The target is diflavin flavoprotein A 3, or possibly one domain of it.

Target sequence: MIVTHTTVTNTQSGTNLYEVADGIYRINTPVPGFSFNQYLIVDEEPLLFHTGLRKLFPMIHEAVAKLIPIERLRYIAFSHVEADECGSLNEWLAAAPHAIPVCGKIAAMVSIEDMADRAPHALADGEVLSVGKHSVRWFDTPHLPHAWECGYLMEEATKTLFCGDLFTQGGADLPPLIASDILGPSEVFRQQMDYYSHTKNGREMLERLASTKPRVLACMHGSAWQGDGAKLLQALAEELSE

Starting minibinder: MIVNKEEQRKENQRIKDVIFWKIDKYGKERRIKELKEFLEIFKRDKPLSDEDMASFLENIIKQTEERLKKVES

All structures and effects described here were computed rather than measured, by comparing how favorably each predicted interface was rated.

## Candidate 1: F42W

Phe42, in the binder's second helix, rested against target Trp148. Replacing it with tryptophan left predicted binding about the same. The larger ring kept that contact, suggesting there was room for it but little to gain. The starting design remained the baseline.

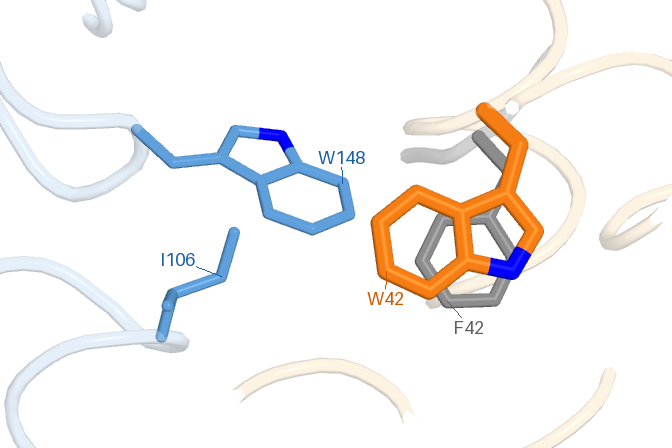
F42W beside target Ile106 and Trp148, with the old side chain in gray, the new one in orange and target residues in blue. In every panel, a dashed line is a polar contact in that particular model; some don't hold up in repeat predictions, and the text doesn't count them.

## Candidate 2: I41E

Ile41, also in helix 2, only grazed target Lys105 and Ile106. With glutamate there, the modelled interaction got weaker. The new carboxylate lay near target Asp140, and binder Arg44 and Asp45 lost some packing, so repulsion between the two acids probably unsettled this patch.

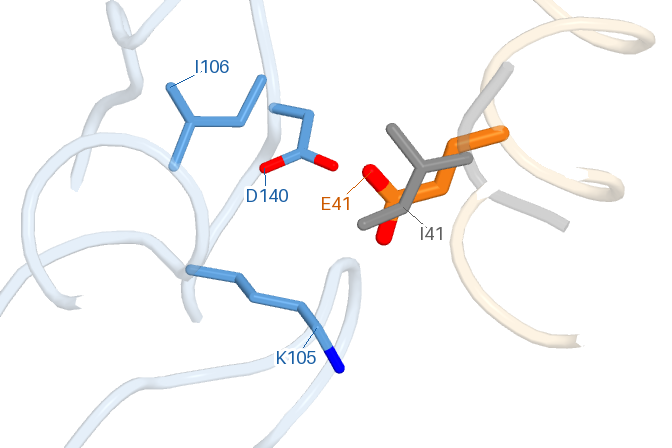
I41E with target Lys105, Ile106 and Asp140.

## Candidate 3: K22R

From helix 1, Lys22 hydrogen-bonded to the backbone of target Met109 and formed salt bridges with target Glu113 and Asp114. Arginine was predicted to weaken binding. It kept the backbone bond and leaned on Met109 but lost both salt bridges. The charge was unchanged, so lysine's geometry likely suited the acidic pair better.

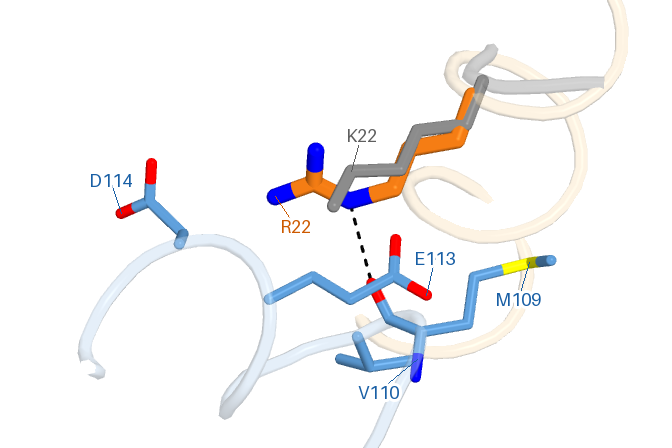
K22R with target Met109, Val110, Glu113 and Asp114.

## Candidate 4: D45G

Asp45, in helix 2, lay against target Pro142 and hydrogen-bonded to target Trp148. Glycine made the modelled interaction much weaker. The binder shifted its pose, and residue 45 only brushed the target. Losing both contacts probably removed an anchor, and glycine may also have loosened the helix.

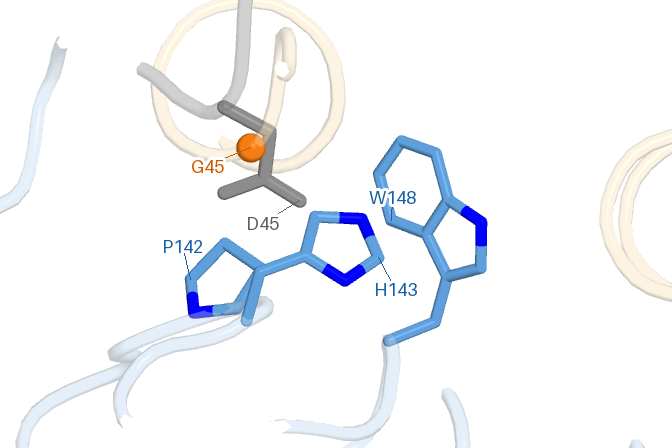
D45G near target Pro142, His143 and Trp148, with the old binder laid onto the new pose.

## Candidate 5: R14S

Arg14 of helix 1 made only glancing contact with target Val110 and Ser111. Predicted binding weakened when it became serine, which made no lasting contact with the target. So small a loss of contact does not readily explain the result.

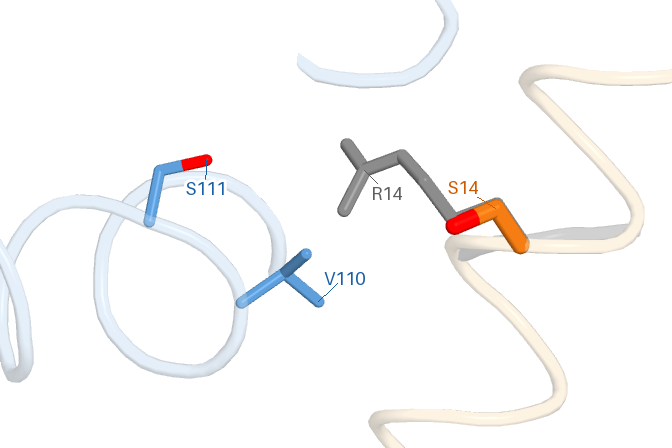
R14S near target Val110 and Ser111.

## Candidate 6: Y26D

Tyr26, in the loop after helix 1, lay against target Met109. Aspartate was predicted to weaken binding greatly, and the binder could no longer be placed reliably. With no trustworthy contacts to read, I can only infer that a small, charged group was a poor substitute for a ring covering methionine.

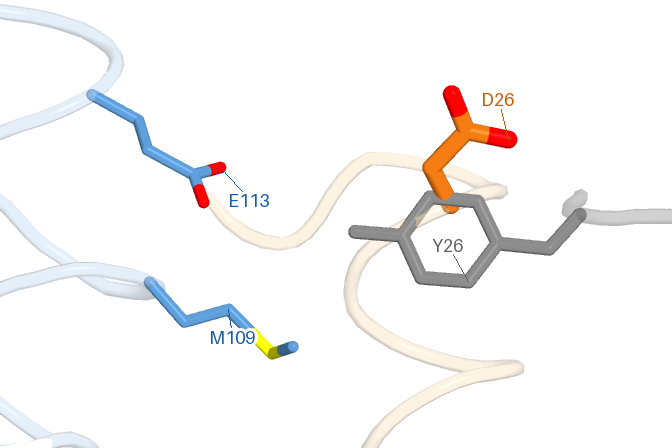
Y26D near target Met109 and Glu113, with the variant laid onto the earlier design's pose.

## Candidate 7: F42L

This mutation put leucine in place of the binder's Phe42 ring, which touched target Trp148. The modelled interaction weakened. Leucine still reached Trp148, but binder Phe38 now touched that tryptophan too and lost its contacts with target Lys105 and Met109. Since tryptophan was tolerated at 42, aromatic bulk probably helped hold the neighboring side chains in place.

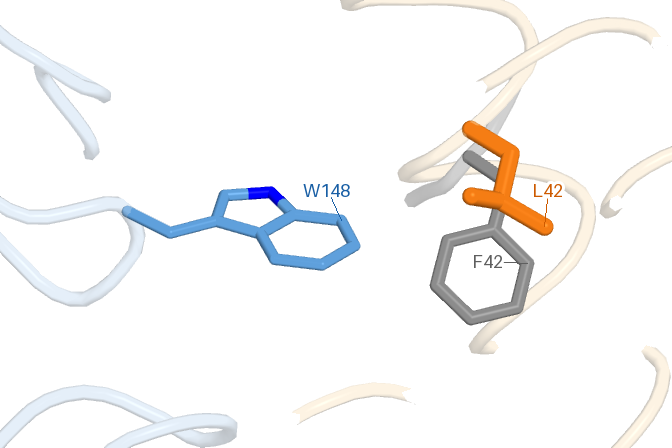
F42L against target Trp148.

## Candidate 8: D45I

Isoleucine replaced binder Asp45, which touched target Pro142 and hydrogen-bonded to target Trp148. The result was a large drop in predicted binding. Isoleucine preserved the proline contact but could not form the hydrogen bond. Taken with glycine, this suggested that the position needed a polar group able to accept a bond from the tryptophan.

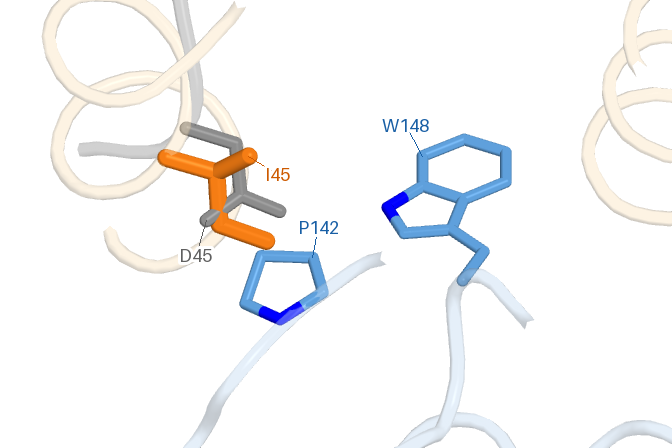
D45I with target Pro142 and Trp148.

## Candidate 9: Y26R

The binder's loop residue Tyr26, lying on target Met109, was changed to arginine. Modelled binding became far weaker, and again no dependable pose emerged. With both charges faring badly, the loss of the ring was the likelier cause, whether it served the interface or the binder's own fold.

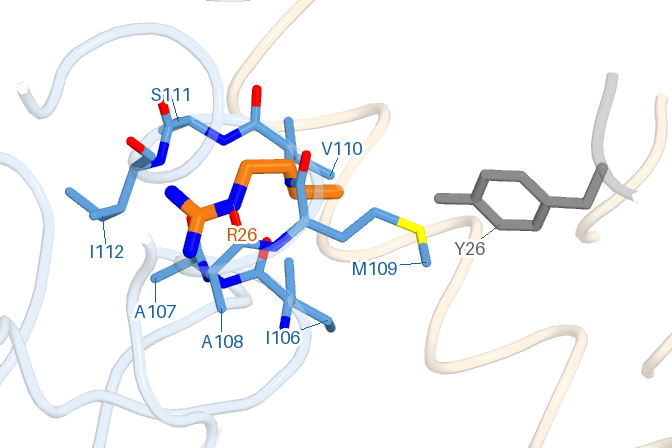
Y26R near target residues Ile106 through Ile112, with the variant laid onto the earlier design's pose.

## Candidate 10: L48S

Leu48, at the end of helix 2, touched target Asn201, Glu204 and Met205, while its backbone hydrogen-bonded to target Thr199 and Asn201. Serine made little difference to predicted binding. It kept a backbone bond to Asn201 and added a hydrogen bond to Glu204, perhaps offsetting the lost packing. Binder Asp45 also lost its contacts with target Pro142 and Trp148, so those were not indispensable in every setting.

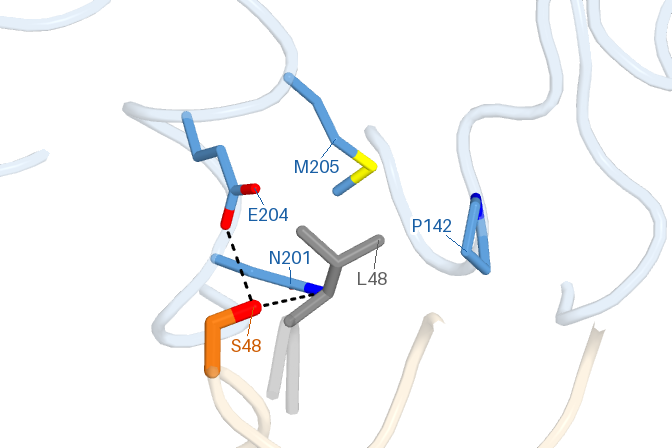
L48S with target Pro142, Asn201, Glu204 and Met205.

## Candidate 11: I15W

Ile15, in helix 1, sat against target Val110 and Trp148. Tryptophan was predicted to weaken binding sharply. It touched the same two residues, but binder Asn12 lost contact with Trp148 and binder Val18 with Val110. The bulky ring probably wedged the helix away from a surface that isoleucine fitted snugly.

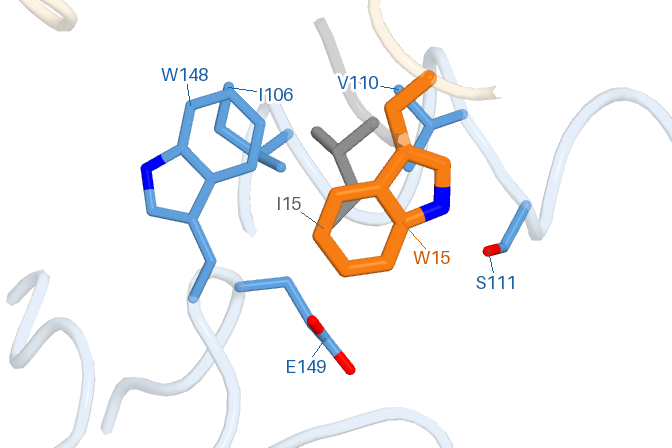
I15W among target Ile106, Val110, Ser111, Trp148 and Glu149.

## Candidate 12: M53F

Met53, in helix 3, was another binder residue touching target Trp148. The modelled interaction was essentially unchanged with phenylalanine. The ring reached target His143 as well as Trp148, while binder Gln8 traded its hydrogen bond to His143 for simple contact, so gain and loss may have cancelled.

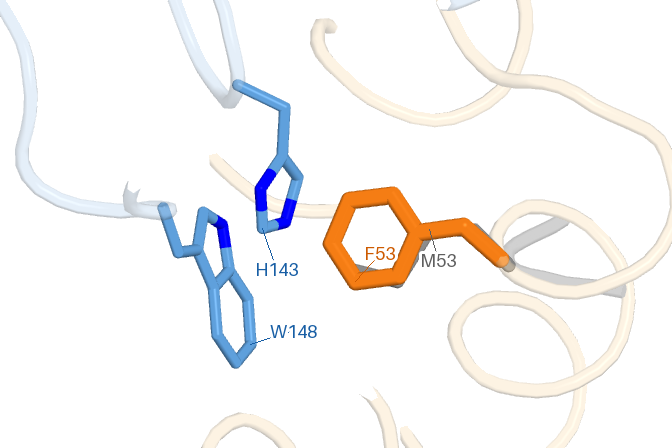
M53F with target His143 and Trp148.

## Candidate 13: L48Q

Glutamine took the place of binder Leu48, which lay against target Asn201, Glu204 and Met205 and made backbone hydrogen bonds nearby. Predicted binding held steady. Glutamine kept the contact and backbone bonds with Asn201 but gave up the rest. As with serine, the main chain seemed to matter more here than the side chain.

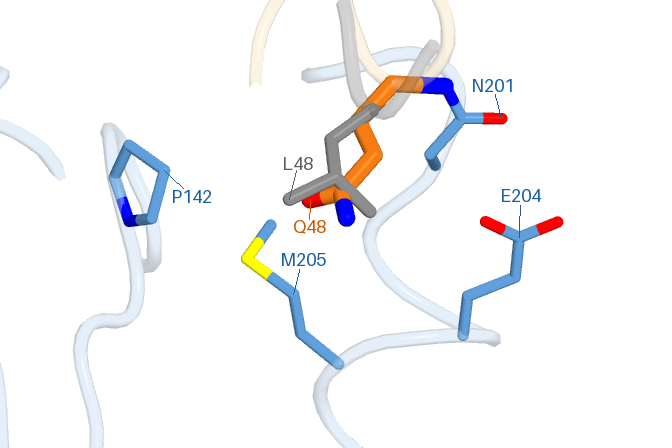
L48Q with target Pro142, Asn201, Glu204 and Met205.

## Candidate 14: P47K

Pro47, late in helix 2, hydrogen-bonded through its backbone to target Asn201. Lysine was predicted to strengthen binding, and this candidate became the baseline. Lys47 itself had no persistent target contact, but binder Ser49 now made a backbone bond to Asn201, and binder Leu48 moved from that residue to target Pro142. Removing proline's constraint may have let the helix end settle more comfortably.

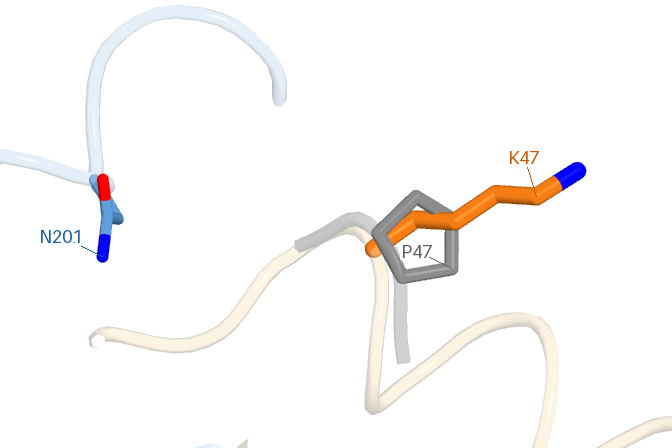
P47K near target Asn201.

## Candidate 15: E34Q

In the new baseline, Glu34 of helix 2 formed a salt bridge with target Lys105. Changing it to glutamine had no clear effect on the modelled interaction. The bridge disappeared, and Gln34 only skimmed target Met109. The pairing was probably dispensable because binder Glu37 also engaged Lys105.

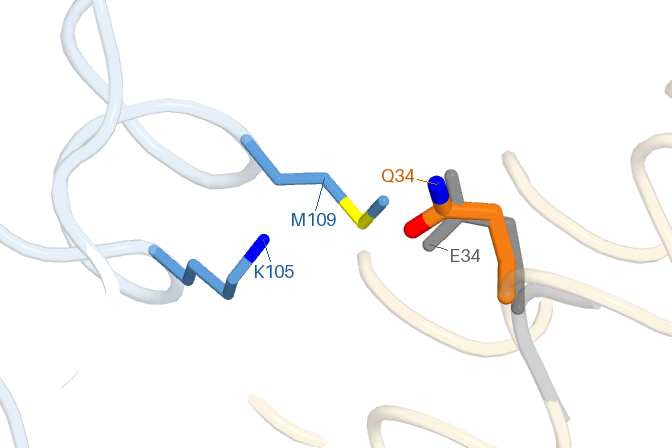
E34Q with target Lys105 and Met109.

## Candidate 16: R44A

Arg44, in helix 2, lay against target Asp140 and formed a salt bridge with it. Predicted binding stayed about level with alanine. The short side chain made no consistent target contact, and binder Asp45 now sat close to the similarly charged Asp140. The bridge apparently contributed little overall, or a new hydrogen bond from binder Asn12 to target His143 compensated.

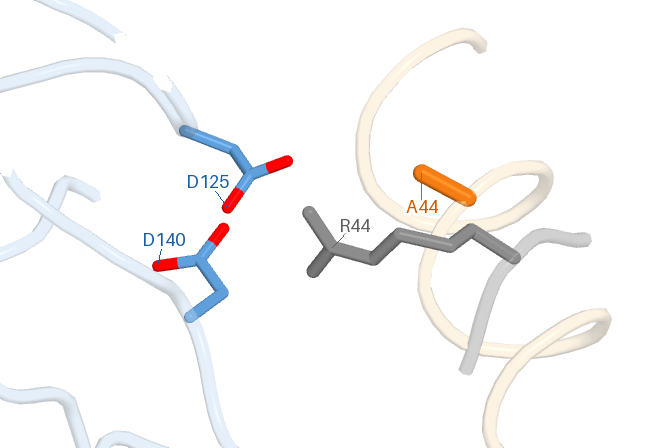
R44A near target Asp125 and Asp140.

## Candidate 17: R44K

Lysine was substituted for binder Arg44, the salt-bridge partner of target Asp140. The modelled interaction became much weaker, even though lysine bridged to both Asp125 and Asp140 on the target. Farther away, binder Val3 lost target Tyr195, and binder Gln8 lost target His143 and Ser197. Those losses may have mattered, but the local contacts do not explain why lysine fared so much worse than alanine.

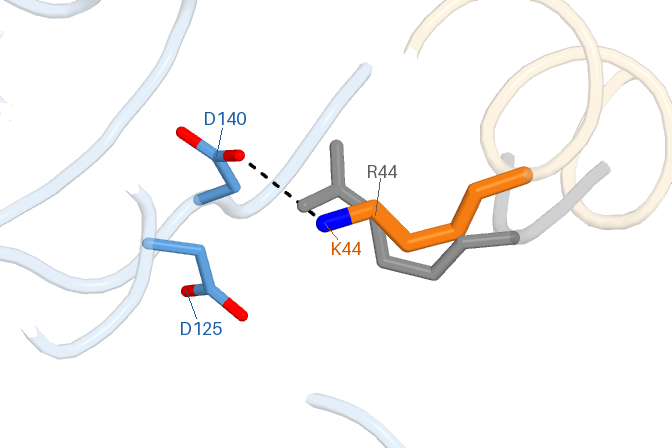
R44K with target Asp125 and Asp140.

## Candidate 18: D45Q

Binder Asp45, still touching target Pro142 and hydrogen-bonded to target Trp148, was changed to glutamine. The modelled interaction got stronger, and the mutation was carried forward alongside P47K. Gln45 kept both contacts and added a hydrogen bond to target Asp140, which binder Arg44 released. Binder Val3 and Lys5 also gained contact with target His198. Unlike glycine or isoleucine, an amide could still accept a bond from the tryptophan, and unlike aspartate, it could donate one to the nearby acid without repelling it, which likely explains the gain.

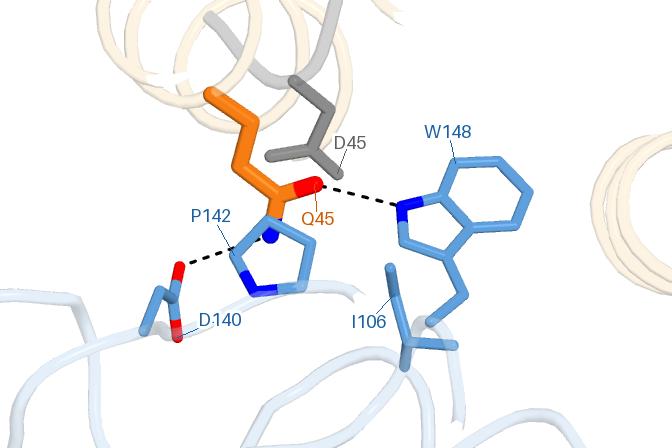
D45Q with target Ile106, Asp140, Pro142 and Trp148.

## The final design

The best design combined P47K and D45Q. It was predicted to bind far more strongly than the starting design, and its interface was modelled with confidence.

Final sequence: MIVNKEEQRKENQRIKDVIFWKIDKYGKERRIKELKEFLEIFKRQKKLSDEDMASFLENIIKQTEERLKKVES

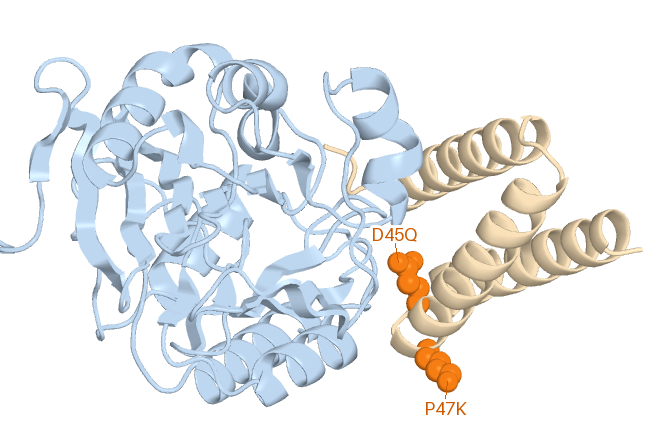
The final complex, with the target in pale blue, the binder in pale orange and the side chains changed by D45Q and P47K as orange spheres.

## What this target wants

The predictions favor a hydrophobic cradle around target Trp148, built from binder Ile15, Phe42, Met53, Phe56, Leu57 and Ile60. Position 15 suited a compact side chain, position 42 did best with an aromatic ring, and position 53 accepted methionine or phenylalanine. At the cradle's edge, the models preferred a neutral amide at 45, able to bond to both Trp148 and Asp140 of the target.

A second patch centered on target Met109 and Val110, covered by binder Val18, Ile19, Ile23 and Phe38. There the predictions favor lysine at 22, facing the target's acidic residues, and retaining Tyr26 and Arg14, although neither had a clear contact in the final model. Near target Asn201, they favor lysine over proline at binder position 47, probably for backbone freedom. The binder's N-terminal residues extended the interface along target Tyr195 to Thr199 but were never mutated.

Binder positions 34 and 48 tolerated the polar substitutions tried, and 44 tolerated alanine but not lysine, so extra salt bridges were no guarantee of stronger predicted binding. The models argue against an acid at 41 near target Asp140, a bulky ring at 15, a charged residue at 26, and a side chain at 45 that cannot hydrogen-bond.